# A nanobody on an HxlR-type protein, one substitution at a time

## The starting design

The target is an HTH hxlR-type domain-containing protein from Pseudomonadota, and the sequence used here may be one domain of it. Proteins of this family are typically bacterial transcription regulators that bind DNA.

Target sequence: MKWSELSDNWCPVARTLSVLGDRWTLLILRDCLLGLSRFEQFAESSGMTRHILADRLKRLVEAGILVRNPYSEAPKRYDYILTEKGQELAPALMTLRDWGKKHLPVRRASTS

The binder is a nanobody, a single antibody domain that usually grips its target with three loops. Residues are numbered sequentially along each chain, so the binder's numbers don't follow an antibody numbering scheme. The first loop includes positions 28 and 33, the second runs through the 50s, and the third covers the high 90s to about 100.

Starting binder: EVQLVESGGGLVQAGGSLRLSCVASGISLEKNINAWYRQPPGNERDWVATIYKEYTVEADSVKGRFTVSRDNAKNTLYLQMNSLEPEDTATYYCWDQRHRIWGQGTLVTVSS

Predicted complex (target, then binder):
């Protein structure tokens, strides 16, 4: 089953995954909650390639989760902010953070 | 005019408490993501706490000591800071995600 086919699934969790079911997408949204809004900030925070980042930002804009605004014309640059729809995801991301902190603590190297 | 104005900073001894206020004008804080950040002298701006509706999350370094809240009737964001440590010395900024605006900052100095 392709990700795009999840958008027609009877299950709302499956439909949500058609938009959010990617680690890079969730990391971008985390960064938005931390006040980051610019392409370079997202790239530095996650270390994802610029190609992947551009693709994921485009998808989030198309889904109405982010809005893209120009703030420079030479070179043309955009910032990205959460829409009202996007802000509604904040509790879910906060829950993921708490779950990860509790169950996936930073590990010490044991063997190599 | 749209602005955020922080107040309540000052000099306080270690172990002390302060409550910071951020009054918004020209915009409503209700139903938006709002946050507190701080910039220690000579360092980058760090996230402190975020509020969205009734959901709050604080950075690990301040969890249990700082509490973010919002009074929608007064259009005011608060940061209650308890058990202050010298490491909490910084300029504290409030932020509104939807309108992408920062306040001017309020200085907190914690002496030992």
């Amino acid at each position: 089953m392709k990700w795009s086919e999840l958008s027609d699934n009877w299950c709302p969790v499956a439909r949500t995954l058609s938009v959010l079911g990617d680690r890079w997408t969730l990391l971008i949204l985390r960064d938005c909650l931390l006040g980051l809004s610019r392409f370079e900030q997202f790239a530095e925070s996650s270390g994802m390639t610029r190609h992947i980042l551009a693709d994921r930002l485009k998808r989030l804009v198309e889904a109405g989760i982010l809005v893209r605004n120009p703030y420079s014309e030479a070179p043309k640059r955009y910032d990205y902010i959460l829409t009202e729809k996007g802000q509604e995801l904040a509790p879910a991301l906060m829950t993921l953070r708490d779950w990860g902190k509790k169950h996936l603590p930073v590990r010490r190297a044991s063997t190599s | 005019e749209v602005q955020l104005v922080e107040s309540g900073g000052g000099l306080v001894q270690a172990g002390g408490s302060l409550r910071l206020s951020c009054v918004a004008s020209g915009i409503s804080l209700e139903k938006n993501i709002n946050a507190w950040y701080r910039q220690p002298p000579g360092n980058e701006r760090d996230w402190v706490a975020t509020i969205y509706k009734e959901y709050t999350v604080e950075a690990d370094s301040v969890k249990g000591r700082f509490t973010v809240s919002r009074d929608n009737a007064k259009n005011t964001l608060y940061l209650q800071m308890n058990s202050l440590e010298p490491e909490d010395t910084a300029t504290y900024y409030c932020w509104d995600q939807r309108h992408r605006i920062w306040g001017q900052g309020t200085l907190v100095t914690v002496s030992s």

How does it sit? The model can't say with any confidence. It finds no placement on the target that it trusts, so there are no starting contacts to describe. Structures and binding verdicts alike are computed here; nothing has been measured at the bench.

Each step below makes one or two substitutions in the parent, meaning the best design so far. A design that is predicted to do better becomes the next parent.

## The second loop: positions 50 and 57

Q: In step 1, does threonine 50 to arginine help or hurt predicted binding?

A: Hurts. The predicted loss is plain, and the starting design remains the parent. Thr50 opens the second loop, and the change swaps a small polar side chain for a long, positively charged one. Neither version has a trusted placement, so the contacts can't explain the result. Arginine's bulk may be hard to fit here, but that is only an inference.

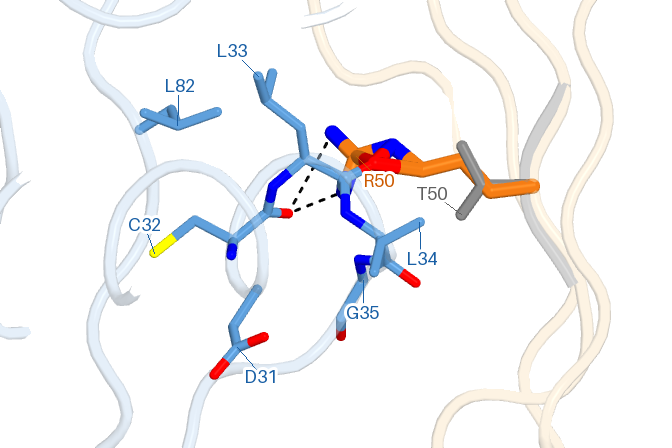
Threonine 50 to arginine, with the old binder laid onto the new pose: old side chain gray, new one orange, and target residues, including Leu33, Leu34 and Leu82, blue. Throughout, dashed lines are the polar contacts of just the one model drawn; the text follows the consensus of the predictions, so the two can differ.

Q: Sort step 2, valine 57 to methionine, into one of three bins: predicted stronger binder, weaker binder, or no change.

A: Stronger binder, by a large predicted margin, so Met57 joins the parent. Val57 had no trusted contacts. Met57, further along the second loop, now lies against the target's Leu33, Met94 and Arg97. Methionine is longer and more flexible than valine while staying nonpolar, which probably helps it reach this largely greasy patch.

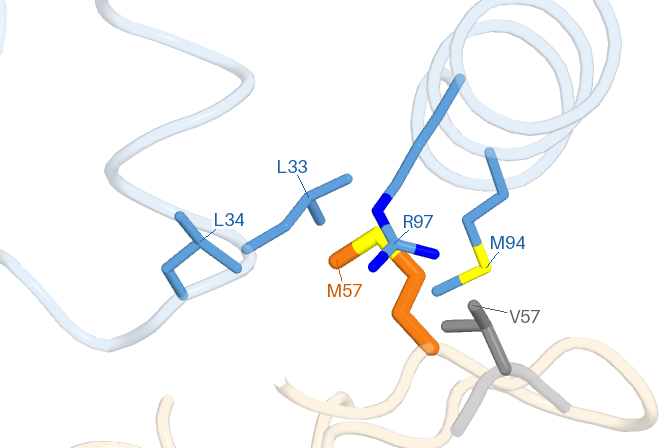
Valine 57 to methionine, beside the target's Leu33, Leu34, Met94 and Arg97.

## The second and third loops together

Q: Is the effect of step 3, methionine 57 to glutamate plus arginine 98 to valine, on predicted affinity positive, negative, or null?

A: Negative, and the predicted drop is large. The parent is unchanged. In it, Met57 covers Leu33, Met94 and Arg97, while Arg98 in the third loop forms a salt bridge with the target's Glu84. With both replaced, the model loses its trusted placement. Glutamate puts a charge where a nonpolar chain had rested on Leu33 and Met94, and valine can't form a salt bridge. Either loss could matter, and this step doesn't separate them.

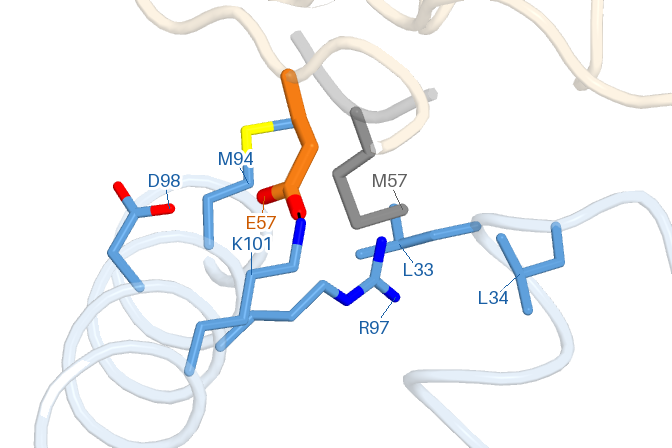
Methionine 57 to glutamate, near the target's Leu33, Met94, Arg97 and Lys101.

Q: In step 4, do tyrosine 55 to glutamate and arginine 100 to lysine, made together, help or hurt predicted binding?

A: Hurt, again by a large predicted margin, and the parent stays. Tyr55, in the second loop, rests on the target's Pro91 and Met94. Arg100, in the third, lies along Asn69 and Ile81 and forms a salt bridge with Asp79. The new pair has no trusted placement. Lysine keeps the positive charge, whereas glutamate gives up an aromatic ring, so position 55 may be the more drastic change. The pair alone can't prove it.

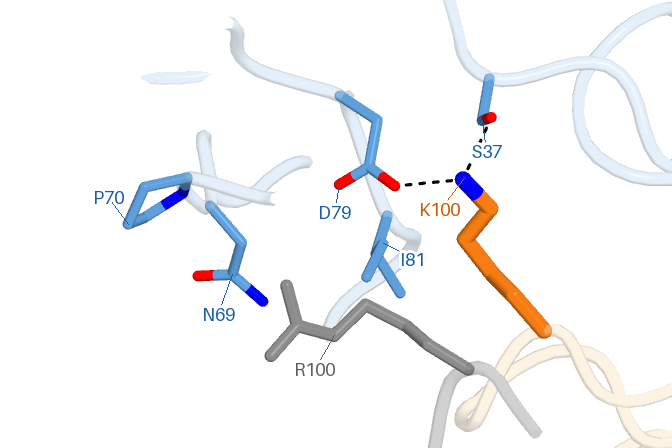
Arginine 100 to lysine, near the target's Asn69, Asp79 and Ile81.

Q: Sort step 5, arginine 98 to tryptophan, into one of three bins: predicted stronger binder, weaker binder, or no change.

A: No change, so the parent keeps Arg98. The contacts do shift. The salt bridge to the target's Glu84 disappears, and Trp98 instead leans on Leu82 and Thr83. Next door, the side chain of Gln97 gains a hydrogen bond to the backbone of Leu82. One reading is that a lost charge pair and the new contacts roughly cancel.

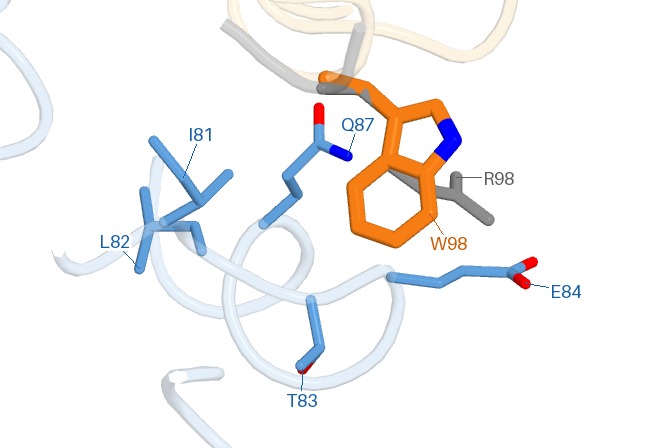
Arginine 98 to tryptophan, near the target's Leu82, Thr83, Glu84 and Gln87.

Q: Is the effect of step 6, glutamate 58 to aspartate plus histidine 99 to glycine, on predicted affinity positive, negative, or null?

A: Positive. The predicted gain is plain, and both substitutions enter the parent. The contacts explain little of it. Residue 58, in the second loop, makes the same hydrogen bond from its backbone to the target's Arg97 before and after. Residue 99, in the third, has no steady contact with the target either way. The visible shift is at Arg98, which leaves Glu84 and settles against Gln87. Credit belongs to the pair, not to either member.

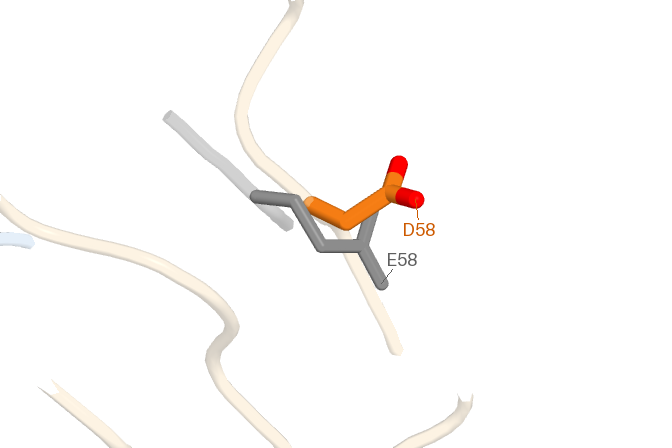
Glutamate 58 to aspartate, with no target residue close enough to be drawn.

## Two tyrosines and position 97

Q: In step 7, does tyrosine 52 to aspartate help or hurt predicted binding?

A: Hurts, by a large predicted margin, and the parent stands. Tyr52 is in the second loop, with its side chain spread over the target's Gln87, Glu88, Ala90 and Pro91. With aspartate there, the trusted placement is gone. Aspartate is small and charged and has no ring, so it probably can't replace that broad contact.

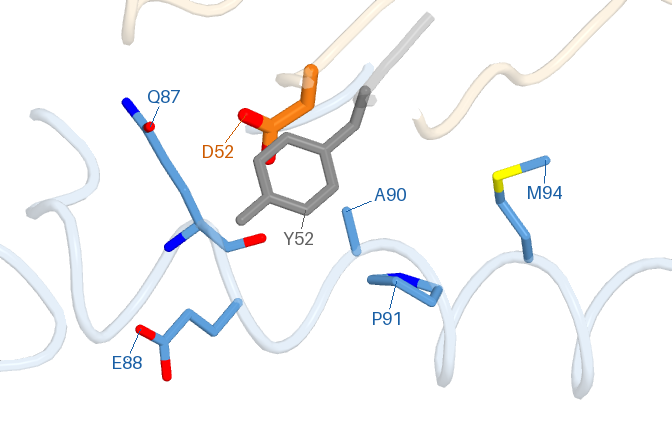
Tyrosine 52 to aspartate, near the target's Gln87, Glu88, Ala90 and Pro91.

Q: Sort step 8, glutamine 97 to leucine, into one of three bins: predicted stronger binder, weaker binder, or no change.

A: No change, and Gln97 remains in the parent. In the third loop, Gln97 touches the target's Leu82. Leu97 touches more, reaching Ile81 and Gln87 as well as Leu82. The contacts don't show why this wider greasy surface brings no predicted gain. It is a reminder that more contact isn't automatically better.

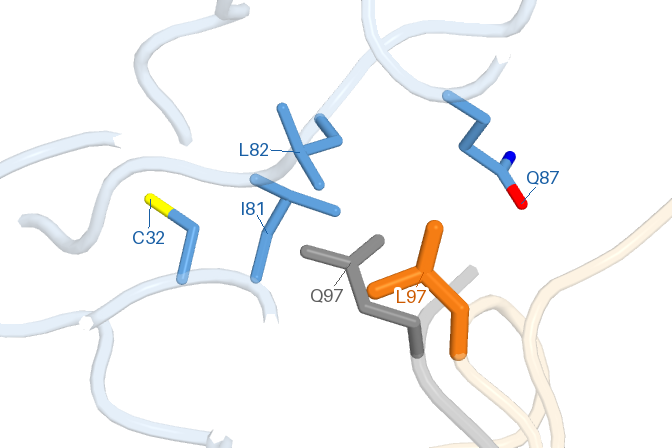
Glutamine 97 to leucine, near the target's Ile81, Leu82 and Gln87.

Q: Is the effect of step 9, tyrosine 55 to histidine, on predicted affinity positive, negative, or null?

A: Null, so the parent keeps its tyrosine. In the current parent Tyr55 rests on the target's Pro91, and His55 does the same. Both side chains carry a flat aromatic ring, which is likely what lets one stand in for the other against proline.

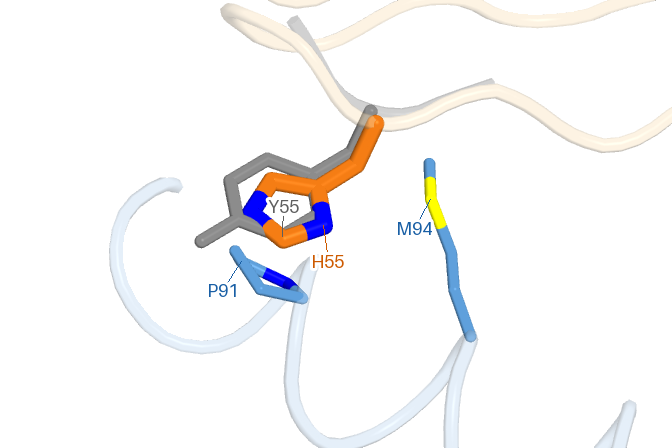
Tyrosine 55 to histidine, near the target's Pro91 and Met94.

Q: In step 10, does glutamine 97 to asparagine help or hurt predicted binding?

A: Helps. The predicted improvement is plain, and Asn97 is carried forward. Gln97 only rested against the target's Leu82. The side chain of Asn97 hydrogen-bonds to the backbone of Leu82 and also to Gln87. The two residues share the same polar group, but asparagine is shorter, and that length may suit these hydrogen bonds better.

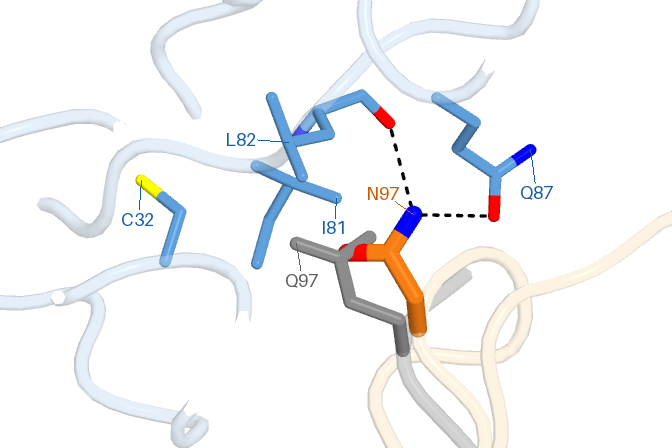
Glutamine 97 to asparagine, near the target's Leu82 and Gln87.

## The first loop and its neighbors

Q: Sort step 11, isoleucine 33 to valine, into one of three bins: predicted stronger binder, weaker binder, or no change.

A: No change, and Ile33 stays in the parent. This first-loop residue hydrogen-bonds through its backbone to the target's Gln87, and its side chain lies against the same residue. Valine keeps both contacts and adds one with Leu33. The two side chains are similar in size and equally nonpolar, so a near tie is unsurprising.

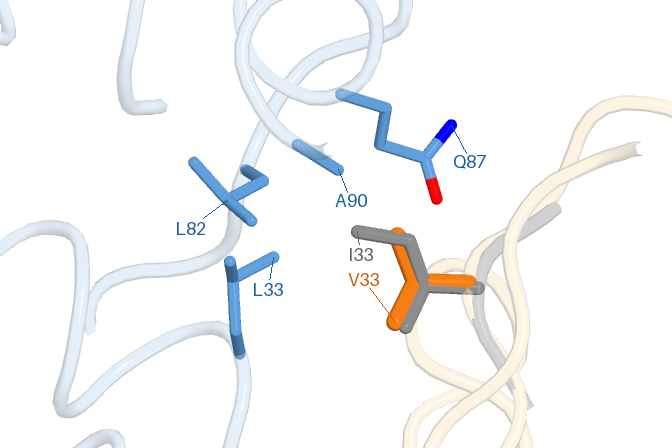
Isoleucine 33 to valine, near the target's Leu33 and Gln87.

Q: Is the effect of step 12, tyrosine 55 to glycine, on predicted affinity positive, negative, or null?

A: Negative, with a large predicted drop, so the parent is kept. Tyr55's contact with the target's Pro91 goes, and so does the trusted placement. Glycine has no side chain to offer the proline. Because this substitution is made alone, the loss can be assigned to position 55.

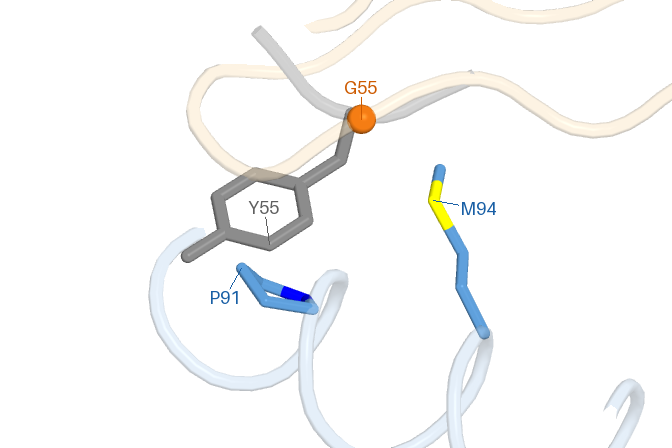
Tyrosine 55 to glycine, with the variant laid onto the earlier design's pose, near the target's Pro91 and Met94.

Q: In step 13, does serine 28 to threonine help or hurt predicted binding?

A: Neither, and the parent keeps Ser28. This first-loop position has no steady contact with the target before or after. The substitution adds only a methyl group, apparently too far from the interface to matter.

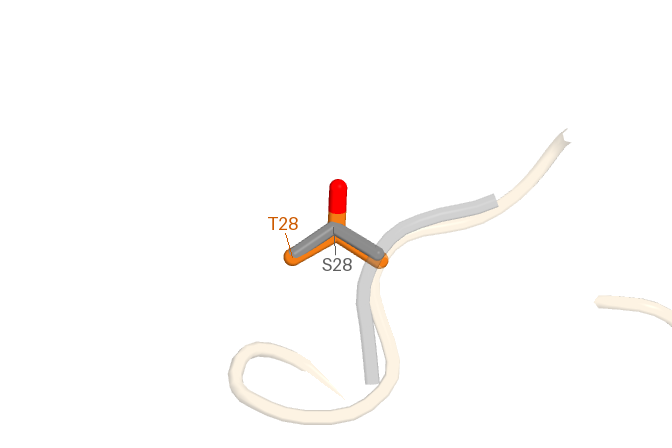
Serine 28 to threonine, with no target residue close enough to be drawn.

Q: Sort step 14, isoleucine 33 to valine plus arginine 98 to alanine, into one of three bins: predicted stronger binder, weaker binder, or no change.

A: No change, so the parent stands. Val33 again keeps its contacts with the target's Gln87 and adds Leu33. Arg98 had rested on Thr83 and Gln87, while Ala98 touches nothing steadily. Asn97 now lies against Gln87, which may make up for part of that loss.

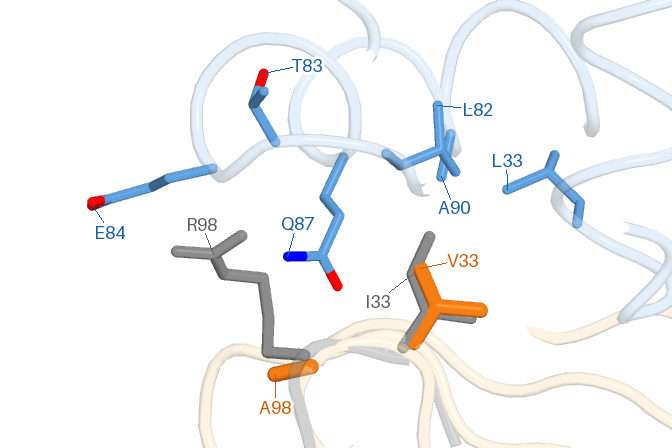
Isoleucine 33 to valine and arginine 98 to alanine, near the target's Leu33, Thr83 and Gln87.

## Back to the second loop

Q: Is the effect of step 15, alanine 59 to serine, on predicted affinity positive, negative, or null?

A: Null, and Ala59 remains. Near the end of the second loop, both residues only graze the target's Arg97. A small side chain replaces another small one at the interface's edge, so there is little to gain or lose.

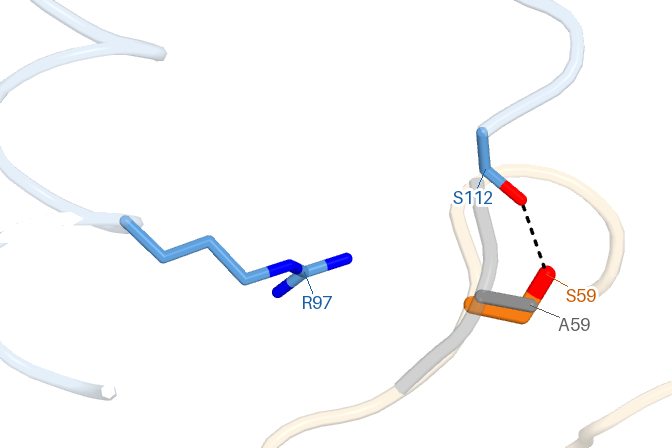
Alanine 59 to serine, near the target's Arg97 and Ser112.

Q: In step 16, do tyrosine 52 to glycine and arginine 98 to asparagine, made together, help or hurt predicted binding?

A: Hurt, by a large predicted margin, and the parent is retained. Tyr52 had covered the target's Gln87, Glu88, Ala90 and Pro91, and Arg98 had touched Thr83 and Gln87. Neither replacement has a trusted placement. Losing the tyrosine ring is the likelier cause, since aspartate at 52 also fails alone, but this pair doesn't isolate it.

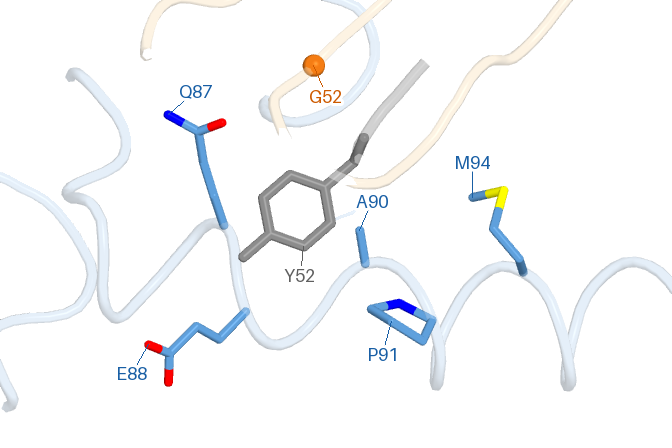
Tyrosine 52 to glycine, near the target's Gln87, Glu88, Ala90 and Pro91.

## The best design

The best design is the parent left standing after step 16. It differs from the start by Met57, Asp58, Asn97 and Gly99, and it is predicted to bind far better. The model places it with moderate confidence.

Final binder: EVQLVESGGGLVQAGGSLRLSCVASGISLEKNINAWYRQPPGNERDWVATIYKEYTMDADSVKGRFTVSRDNAKNTLYLQMNSLEPEDTATYYCWDNRGRIWGQGTLVTVSS

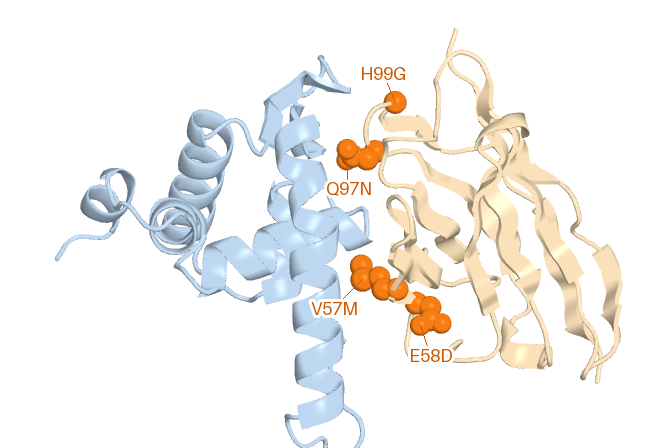
The whole final complex, with the target pale blue, the binder pale orange, and the side chains that differ from the start shown as orange spheres.

## What this target wants from a binder

The predictions favor a second loop that presents rings and nonpolar length. Position 52 wants its tyrosine, spread over the target's Gln87 to Pro91 stretch; aspartate fails there, and glycine fails as part of a pair. Position 55 wants an aromatic ring on Pro91, with tyrosine and histidine about equal and glycine a poor choice. Position 57 favors methionine over valine, against Leu33, Met94 and Arg97. Glutamate there, tried only alongside another change, is best avoided.

In the third loop, position 97 favors asparagine, whose side chain hydrogen-bonds to Leu82's backbone and to Gln87. Arg100 pairs with Asp79 and looks worth keeping, though its role was never tested alone. Position 98 seems forgiving: tryptophan is neutral, and so is alanine when paired with valine 33. Aspartate 58 and glycine 99 are favored together, for reasons the contacts don't reveal.

Position 33 accepts isoleucine or valine. Position 50 should stay threonine rather than arginine; in the final model its side chain hydrogen-bonds to Leu33's backbone. Positions 28 and 59 offer little leverage in the changes tried.

Charge needs matching to its surroundings. In the final model, the binder's Asp60 forms salt bridges with the target's Arg97 and Lys101, while its Lys63 sits uncomfortably close to that same Lys101. Above all, the predictions advise against trading the second loop's key rings for small or acidic side chains.